# Editing a nanobody against a NifU N-terminal domain

The surface this nanobody covers is a largely hydrophobic patch on a NIF system FeS cluster assembly NifU N-terminal domain-containing protein. It consists of an early loop and the helix that follows it, joined by a proline and a lysine from later in the chain. Every structure and binding effect described here is computed, and none is measured.

Target sequence: MDSEPDRKGPVLFYTKAVIDHFMNPRNTGELAEQDTDGFGMAGDPECGDQLKLWIKVHGGRIEKISFKSFGCPGAIATSSMLTALATGKTTEEARSITDDDVIEALGGIPENKKHCSLLGVRALQSAINDREARIREG

Starting nanobody: QVQLVESGGGLVQPGGRLRLSCAASGFTDDIDVMQWYRQSPGTERELVAAIFPKFGVTDYGDSVKGRFTISRDNAKTTVYLEMNSLKPEDTATYYCSAFARLEEYWGRGTQVTVSS

Co-folded model of the target and the binder:
């Protein structure tokens, strides 16, 4: 009996926000070396995914943030969302962004894709650490 | 009107193969992603495979990677799931899903049973 068909499926494995951020990623590409105040990397040896991330900082705030990812749709979408969340933040505020913050902003990601997808926070922290090291050495 | 119709399910022996089809009709916009997911009684639904046609990108759940292949026909109206080396653990209802302009669409599912 189709008196009450469930035309809407359950909660999707990839949400509308994940699909949007994969299809239209924010802040992609490399920054030129002269515009890069910090550089970070993260990878997952099991998936082979790799994330590179660049920041430019002005007045203690992330003025520009950019990434380049060689990974699954989830990795690209989470990196895109992370960069959107981090733009305009102080480096201290940006360091406090968690994997859960990114997941919540995207409305969730499939559990079996979380390990391969969630490289952005580590890459951003790496970029901030790189900037601090450059300041001390320079 | 937009419809997704799955077909190709059935009973197959372990080590066998099946090909599922998802026929898409009524779409006026480009499809952003088409997905297969599956669910067994008493379990949560899981991602099986996804295809993002604009980029030619595919993605797979870990448990099916290397055994299953998602593809699309030249007319871009049908998506396939080639299922090889089937195991009893692959027994489930398989659902097709699509997004177009960030609107989601779902099929009603097709049953796959892998049993001696």
């Amino acid at each position: 009996m189709d008196s009450e068909p469930d035309r809407k499926g359950p909660v999707l494995f990839y949400t509308k926000a994940v699909i949007d951020h994969f299809m239209n990623p924010r802040n992609t590409g490399e920054l030129a070396e002269q515009d890069t105040d910090g550089f970070g990397m993260a990878g997952d040896p099991e998936c082979g995914d790799q994330l590179k991330l660049w920041i430019k900082v002005h007045g203690g705030r992330i003025e520009k943030i950019s990434f380049k990812s060689f990974g699954c749709p989830g990795a690209i979408a989470t990196s895109s969302m992370l960069t959107a969340l981090a733009t305009g933040k102080t480096t201290e505020e940006a360091r406090s962004i968690t994997d859960d913050d990114v997941i919540e902003a995207l409305g969730g990601i499939p559990e079996n894709k979380k390990h391969c997808s969630l490289l952005g926070v580590r890459a951003l922290q790496s970029a901030i650490n790189d900037r601090e090291a450059r300041i001390r050495e320079g | 009107q937009v419809q997704l119709v799955e077909s190709g399910g059935g009973l197959v022996q372990p080590g066998g193969r099946l090909r599922l089809s998802c026929a898409a009709s009524g779409f006026t916009d480009d499809i952003d992603v088409m997905q297969w997911y599956r669910q067994s009684p008493g379990t949560e639904r899981e991602l099986v495979a996804a295809i993002f046609p604009k980029f030619g990108v595919t993605d797979y759940g870990d448990s099916v990677k290397g055994r299953f292949t998602i593809s699309r026909d030249n007319a871009k109206t049908t998506v396939y799931l080639e299922m090889n080396s089937l195991k009893p653990e692959d027994t489930a209802t398989y659902y097709c899903s699509a997004f177009a302009r960030l609107e989601e669409y779902w099929g009603r599912g097709t049953q796959v049973t892998v049993s001696s």

Numbering runs sequentially along each chain and follows no antibody scheme. All edits are in the binder, and each mutant is compared with the working design, the best one so far.

## p.Phe52Trp/p.Phe55Ile/p.Phe99Tyr

In CDR2, Phe52 lies against target Phe22 and Pro73, and Phe55 against target Phe22 and Met23. In CDR3, Phe99 touches target Lys16 and Ile19. The predicted effect on binding is unfavorable. The mutant cannot be placed reliably. Added bulk, a lost ring or a new hydroxyl could each disturb the packing, and we cannot separate them.

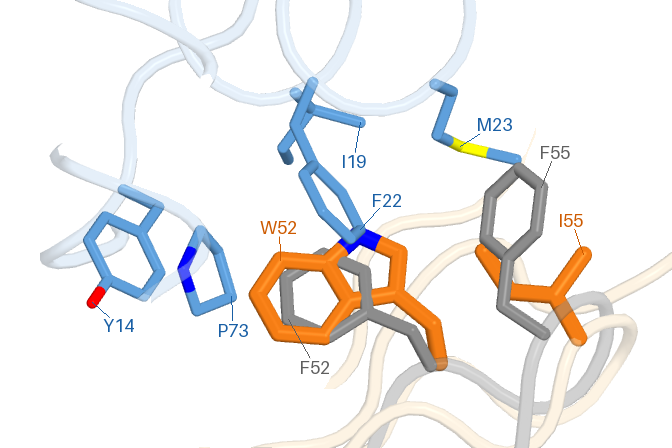
p.Phe52Trp and p.Phe55Ile near target Phe22, Met23 and Pro73, with old side chains gray, new ones orange and target residues blue. Each close-up shows one of several predicted models, with close polar atoms joined by dashes; the text goes by what most predictions agree on, which may be fewer bonds.

## p.Asp32Ala/p.Phe52Gly/p.Phe99Gln

Asp32 in CDR1 rests on target Met23, while Phe52 covers target Phe22 and Pro73 and Phe99 meets target Lys16 and Ile19. Against the working design, the computed outcome is a loss. No dependable pose emerges. Removing two rings probably strips away useful nonpolar surface, though no single edit can be blamed.

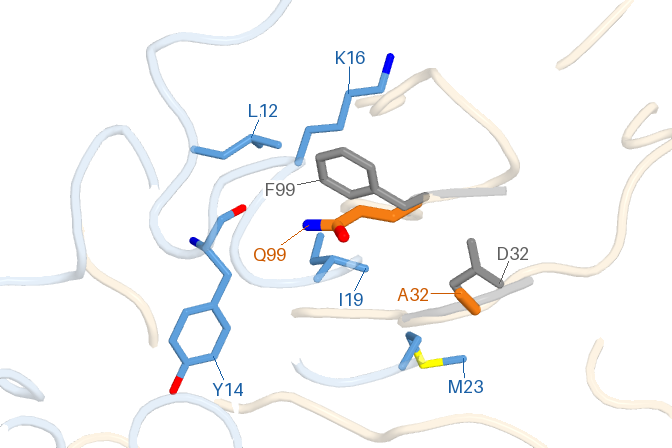
p.Phe99Gln and p.Asp32Ala, laid onto the earlier design's pose, near target Lys16, Ile19 and Met23.

## p.Leu102Trp

Leu102 in CDR3 sits against target Lys16, Ile19 and Asp20. Introduce tryptophan and you get a predicted decline in binding. The docking becomes uncertain, perhaps because a rigid indole is too large to settle against this helix.

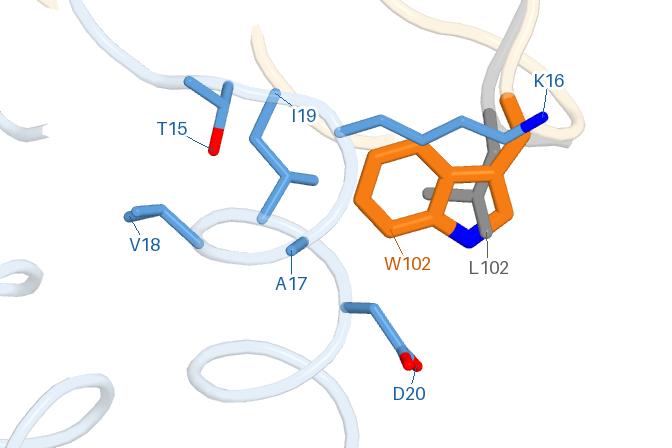
p.Leu102Trp, laid onto the earlier design's pose, beside target Lys16, Ile19 and Asp20.

## p.Asp59Val

Asp59 in CDR2 hydrogen-bonds to target Tyr14, touches target Pro73 and forms a salt bridge with target Lys113. Relative to the working design, modelled binding deteriorates. There is no trustworthy pose to inspect, but valine can supply neither polar interaction, which is the likely cost.

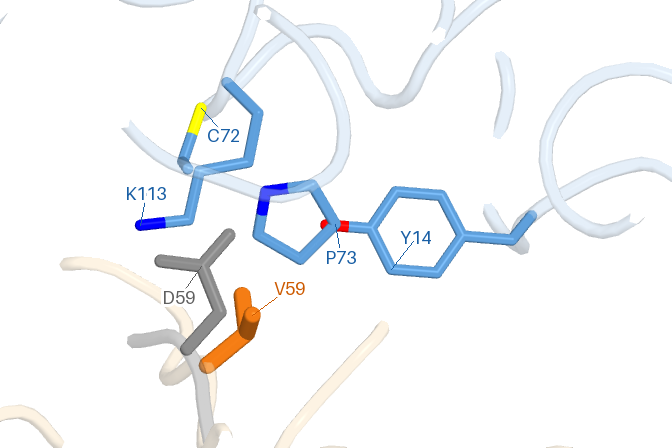
p.Asp59Val near target Tyr14, Pro73 and Lys113.

## p.Asp32Leu/p.Val33Phe/p.Val57Glu

Asp32 meets target Met23, its neighbor Val33 meets target Ile19, and Val57 in CDR2 contacts target Phe22 and Pro73. Here the edits lower predicted binding. The complex is left ill-defined. Crowding in CDR1 and a charge against nonpolar residues are both plausible causes.

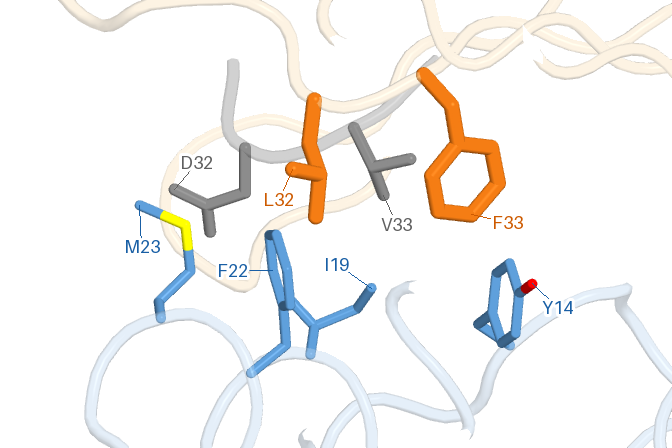
p.Val33Phe and p.Asp32Leu near target Ile19, Phe22 and Met23.

## p.Glu104Ile

Glu104 in CDR3 has no persistent contact with the target. The computed effect of isoleucine is unfavorable. The mutant finds no convincing placement, and the contacts do not explain why. Charge here may matter even without a fixed partner.

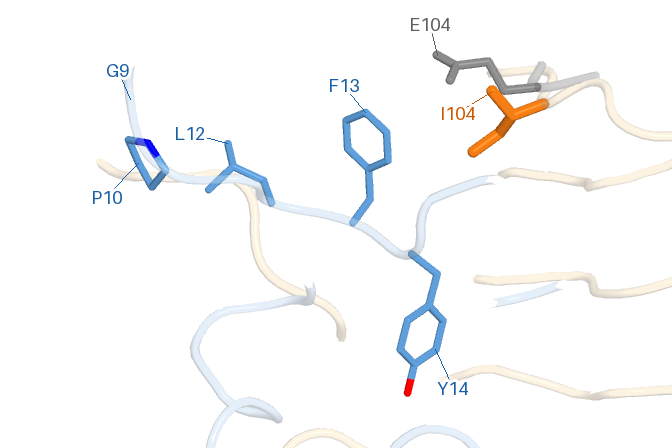
p.Glu104Ile near target Pro10, Leu12 and Phe13.

## p.Val33Leu

Val33 packs against target Ile19 from CDR1. The predicted binding outcome is a gain. Leu33 keeps that partner, and binder framework residues Arg45 and Trp106 now reach target Pro5. A slightly longer aliphatic chain probably fills the space beside Ile19 better. This mutant becomes the working design.

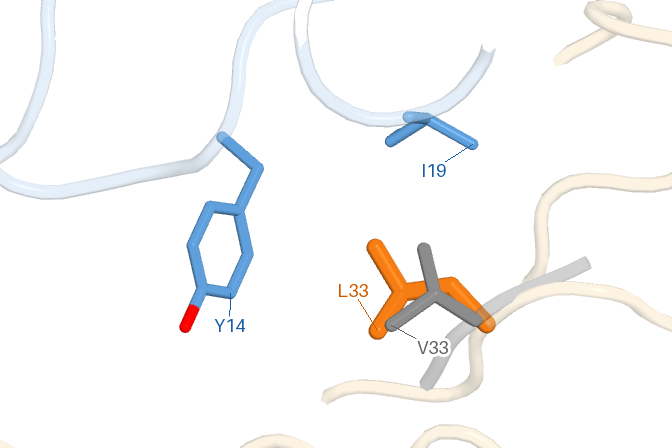
p.Val33Leu beside target Tyr14 and Ile19.

## p.Phe55Lys

Phe55 lies over target Phe22 and Met23. Put lysine there and you get a steep decline in expected binding. No reliable pose remains. A flexible, charged chain is presumably a poor substitute for a ring on this greasy part of the helix.

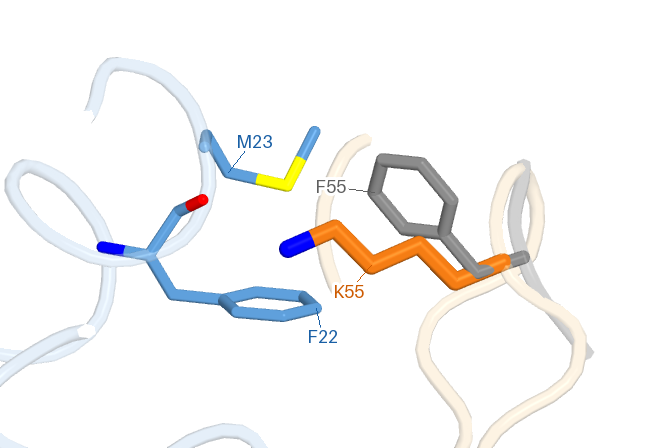
p.Phe55Lys, laid onto the earlier design's pose, beside target Phe22 and Met23.

## p.Asp59Gln

In the working design, Asp59 still hydrogen-bonds to target Tyr14 and pairs with target Lys113. With glutamine, predicted binding deteriorates sharply. The binder's position is again unresolved. Glutamine can hydrogen-bond but, like valine, is neutral, which suggests that the negative charge matters.

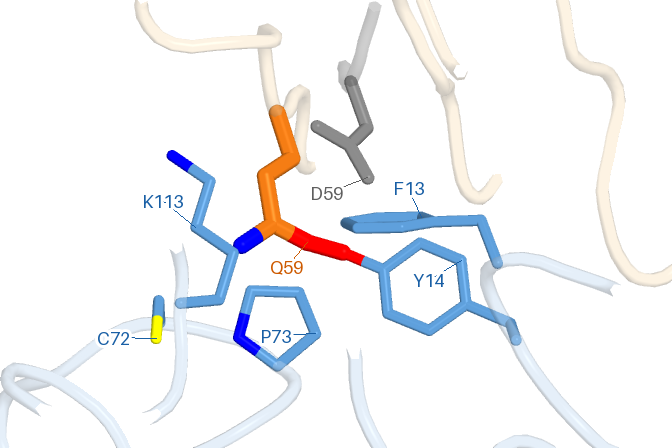
p.Asp59Gln near target Tyr14, Pro73 and Lys113.

## p.Asp59Glu/p.Phe99Val/p.Glu104Asp

Asp59 engages target Tyr14 and Lys113, Phe99 touches target Ile19, and Glu104 has no regular partner. Here the edits raise computed binding. The pose shifts, and binder Arg45 leaves target Pro5. Glu59 keeps the Lys113 salt bridge and touches target Phe13, though the Tyr14 hydrogen bond drops out. Val99 stays on Ile19, while Asp104 packs against target Lys16 and forms a salt bridge with it.

Pairing each lysine with an acid is an attractive explanation, but no edit can take the credit alone. All three pass into the working design.

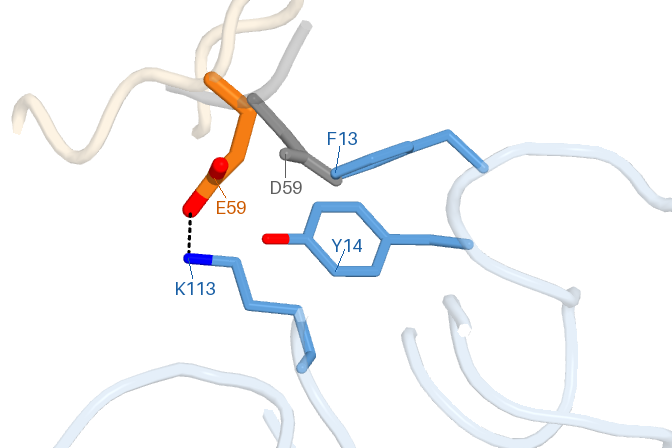
p.Asp59Glu near target Phe13, Tyr14 and Lys113.

## p.Thr58Ile

Thr58 in CDR2 makes no lasting target contact. The predicted effect on binding is essentially null. Ile58 also stays clear, which probably explains the indifference, although binder Asp104 loses its packing against target Lys16. The working design keeps threonine.

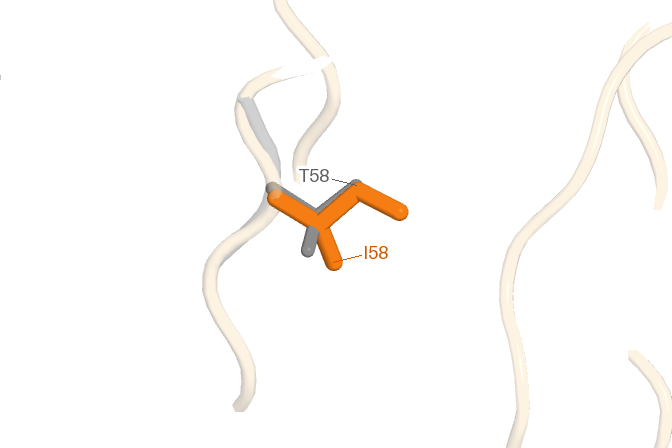
p.Thr58Ile, with no target residue close enough to be drawn.

## p.Asp30Arg

Asp30 in CDR1 has no consistent partner on the target. Against the working design, the modelled outcome is a loss. Arg30 only grazes target Met23, and so faint a contact does not account for the drop. Asp30 stays.

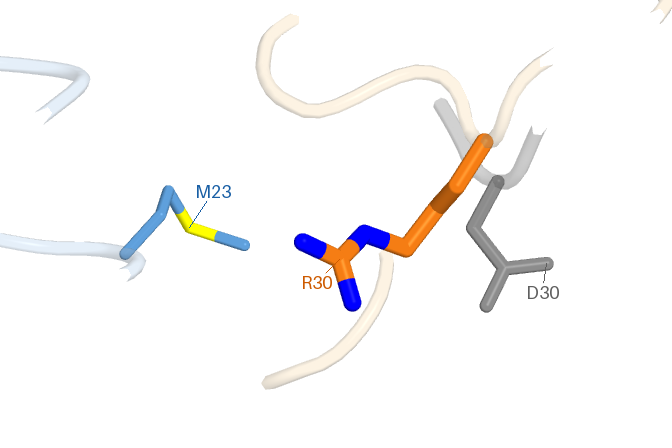
p.Asp30Arg near target Met23.

## p.Leu102Phe

Leu102 now rests on target Asp20. Introduce phenylalanine and you get a large predicted decline in binding. The complex cannot be modelled with confidence. Together with the tryptophan result, this suggests that the site accommodates leucine better than a rigid aromatic ring.

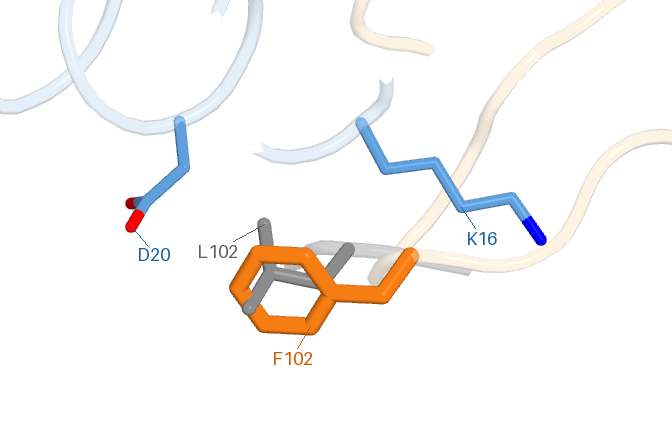
p.Leu102Phe near target Lys16 and Asp20.

## p.Ala50Leu

Ala50 in CDR2 makes no sustained contact with the target. Relative to the working design, computed binding improves greatly. Leu50 packs against target Phe13 and Tyr14, while binder Glu59 gives up its Phe13 contact. Leucine probably fills a gap beside these rings that alanine's methyl group leaves open. The edit joins the working design.

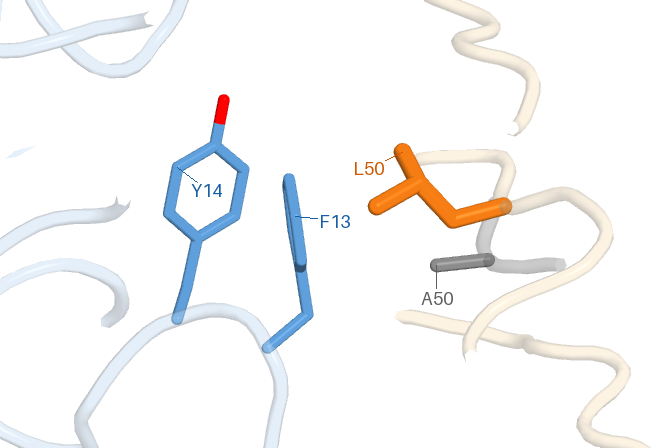
p.Ala50Leu beside target Phe13 and Tyr14.

## p.Asp30Arg revisited

Asp30 still lacks a stable target contact, now with Leu50 in the binder. Here arginine keeps predicted binding about steady. Arg30 merely brushes target Met23 and Asn24. A better-anchored interface may tolerate the charge reversal, but neither background shows a benefit, and the edit is not kept.

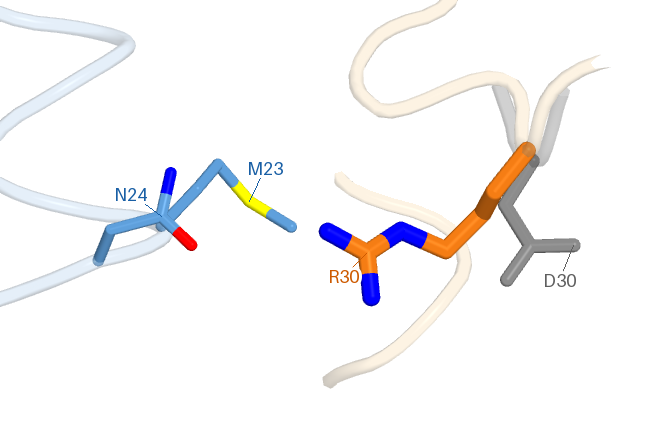
p.Asp30Arg near target Met23 and Asn24.

## The final design

The best design carries p.Val33Leu/p.Ala50Leu/p.Asp59Glu/p.Phe99Val/p.Glu104Asp. Its interface is modelled with confidence, and its predicted binding is far better than that of the starting nanobody.

Final nanobody: QVQLVESGGGLVQPGGRLRLSCAASGFTDDIDLMQWYRQSPGTERELVALIFPKFGVTEYGDSVKGRFTISRDNAKTTVYLEMNSLKPEDTATYYCSAVARLEDYWGRGTQVTVSS

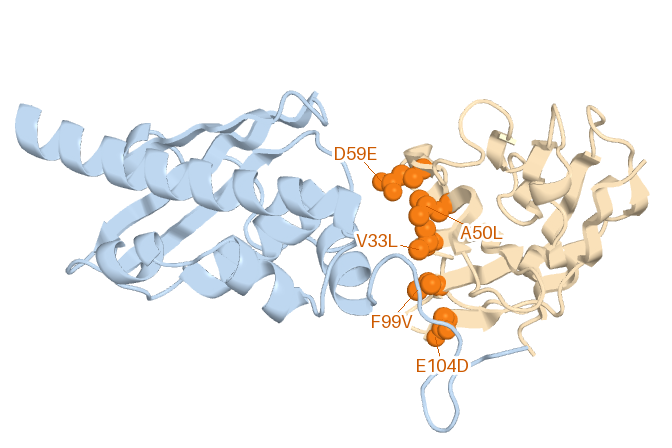
The whole final complex, with the target pale blue, the binder pale orange and side chains that differ from the start as orange spheres.

## What this target wants from a binder

The predictions favor a hydrophobic center with well-fitted side chains. Target Phe13 and Tyr14 take a leucine at binder position 50, the clearest single gain, with binder Leu47 alongside Phe13 and binder Tyr37 hydrogen-bonded to its backbone. Target Ile19 is met by the aliphatic Leu33 and Val99. Target Phe22, Met23 and Pro73 are covered between the binder's Phe52, Phe55 and Val57, and binder Trp106 lies on target Pro10 and Leu12.

Around that center, the models favor acids facing the target's lysines. Binder Glu59 pairs with Lys113 and, in the final complex, hydrogen-bonds to Tyr14, while binder Asp104 pairs with Lys16. Binder Leu102 rests on target Asp20 and makes a backbone hydrogen bond to Lys16.

The predictions argue against neutral replacements at binder position 59, isoleucine at 104, lysine at 55 and aromatic rings at 102. Phe52 looks worth keeping, though it is only ever changed alongside other residues. The substitutions tried at 30 and 58, which lie at or beyond the rim, bring no predicted gain.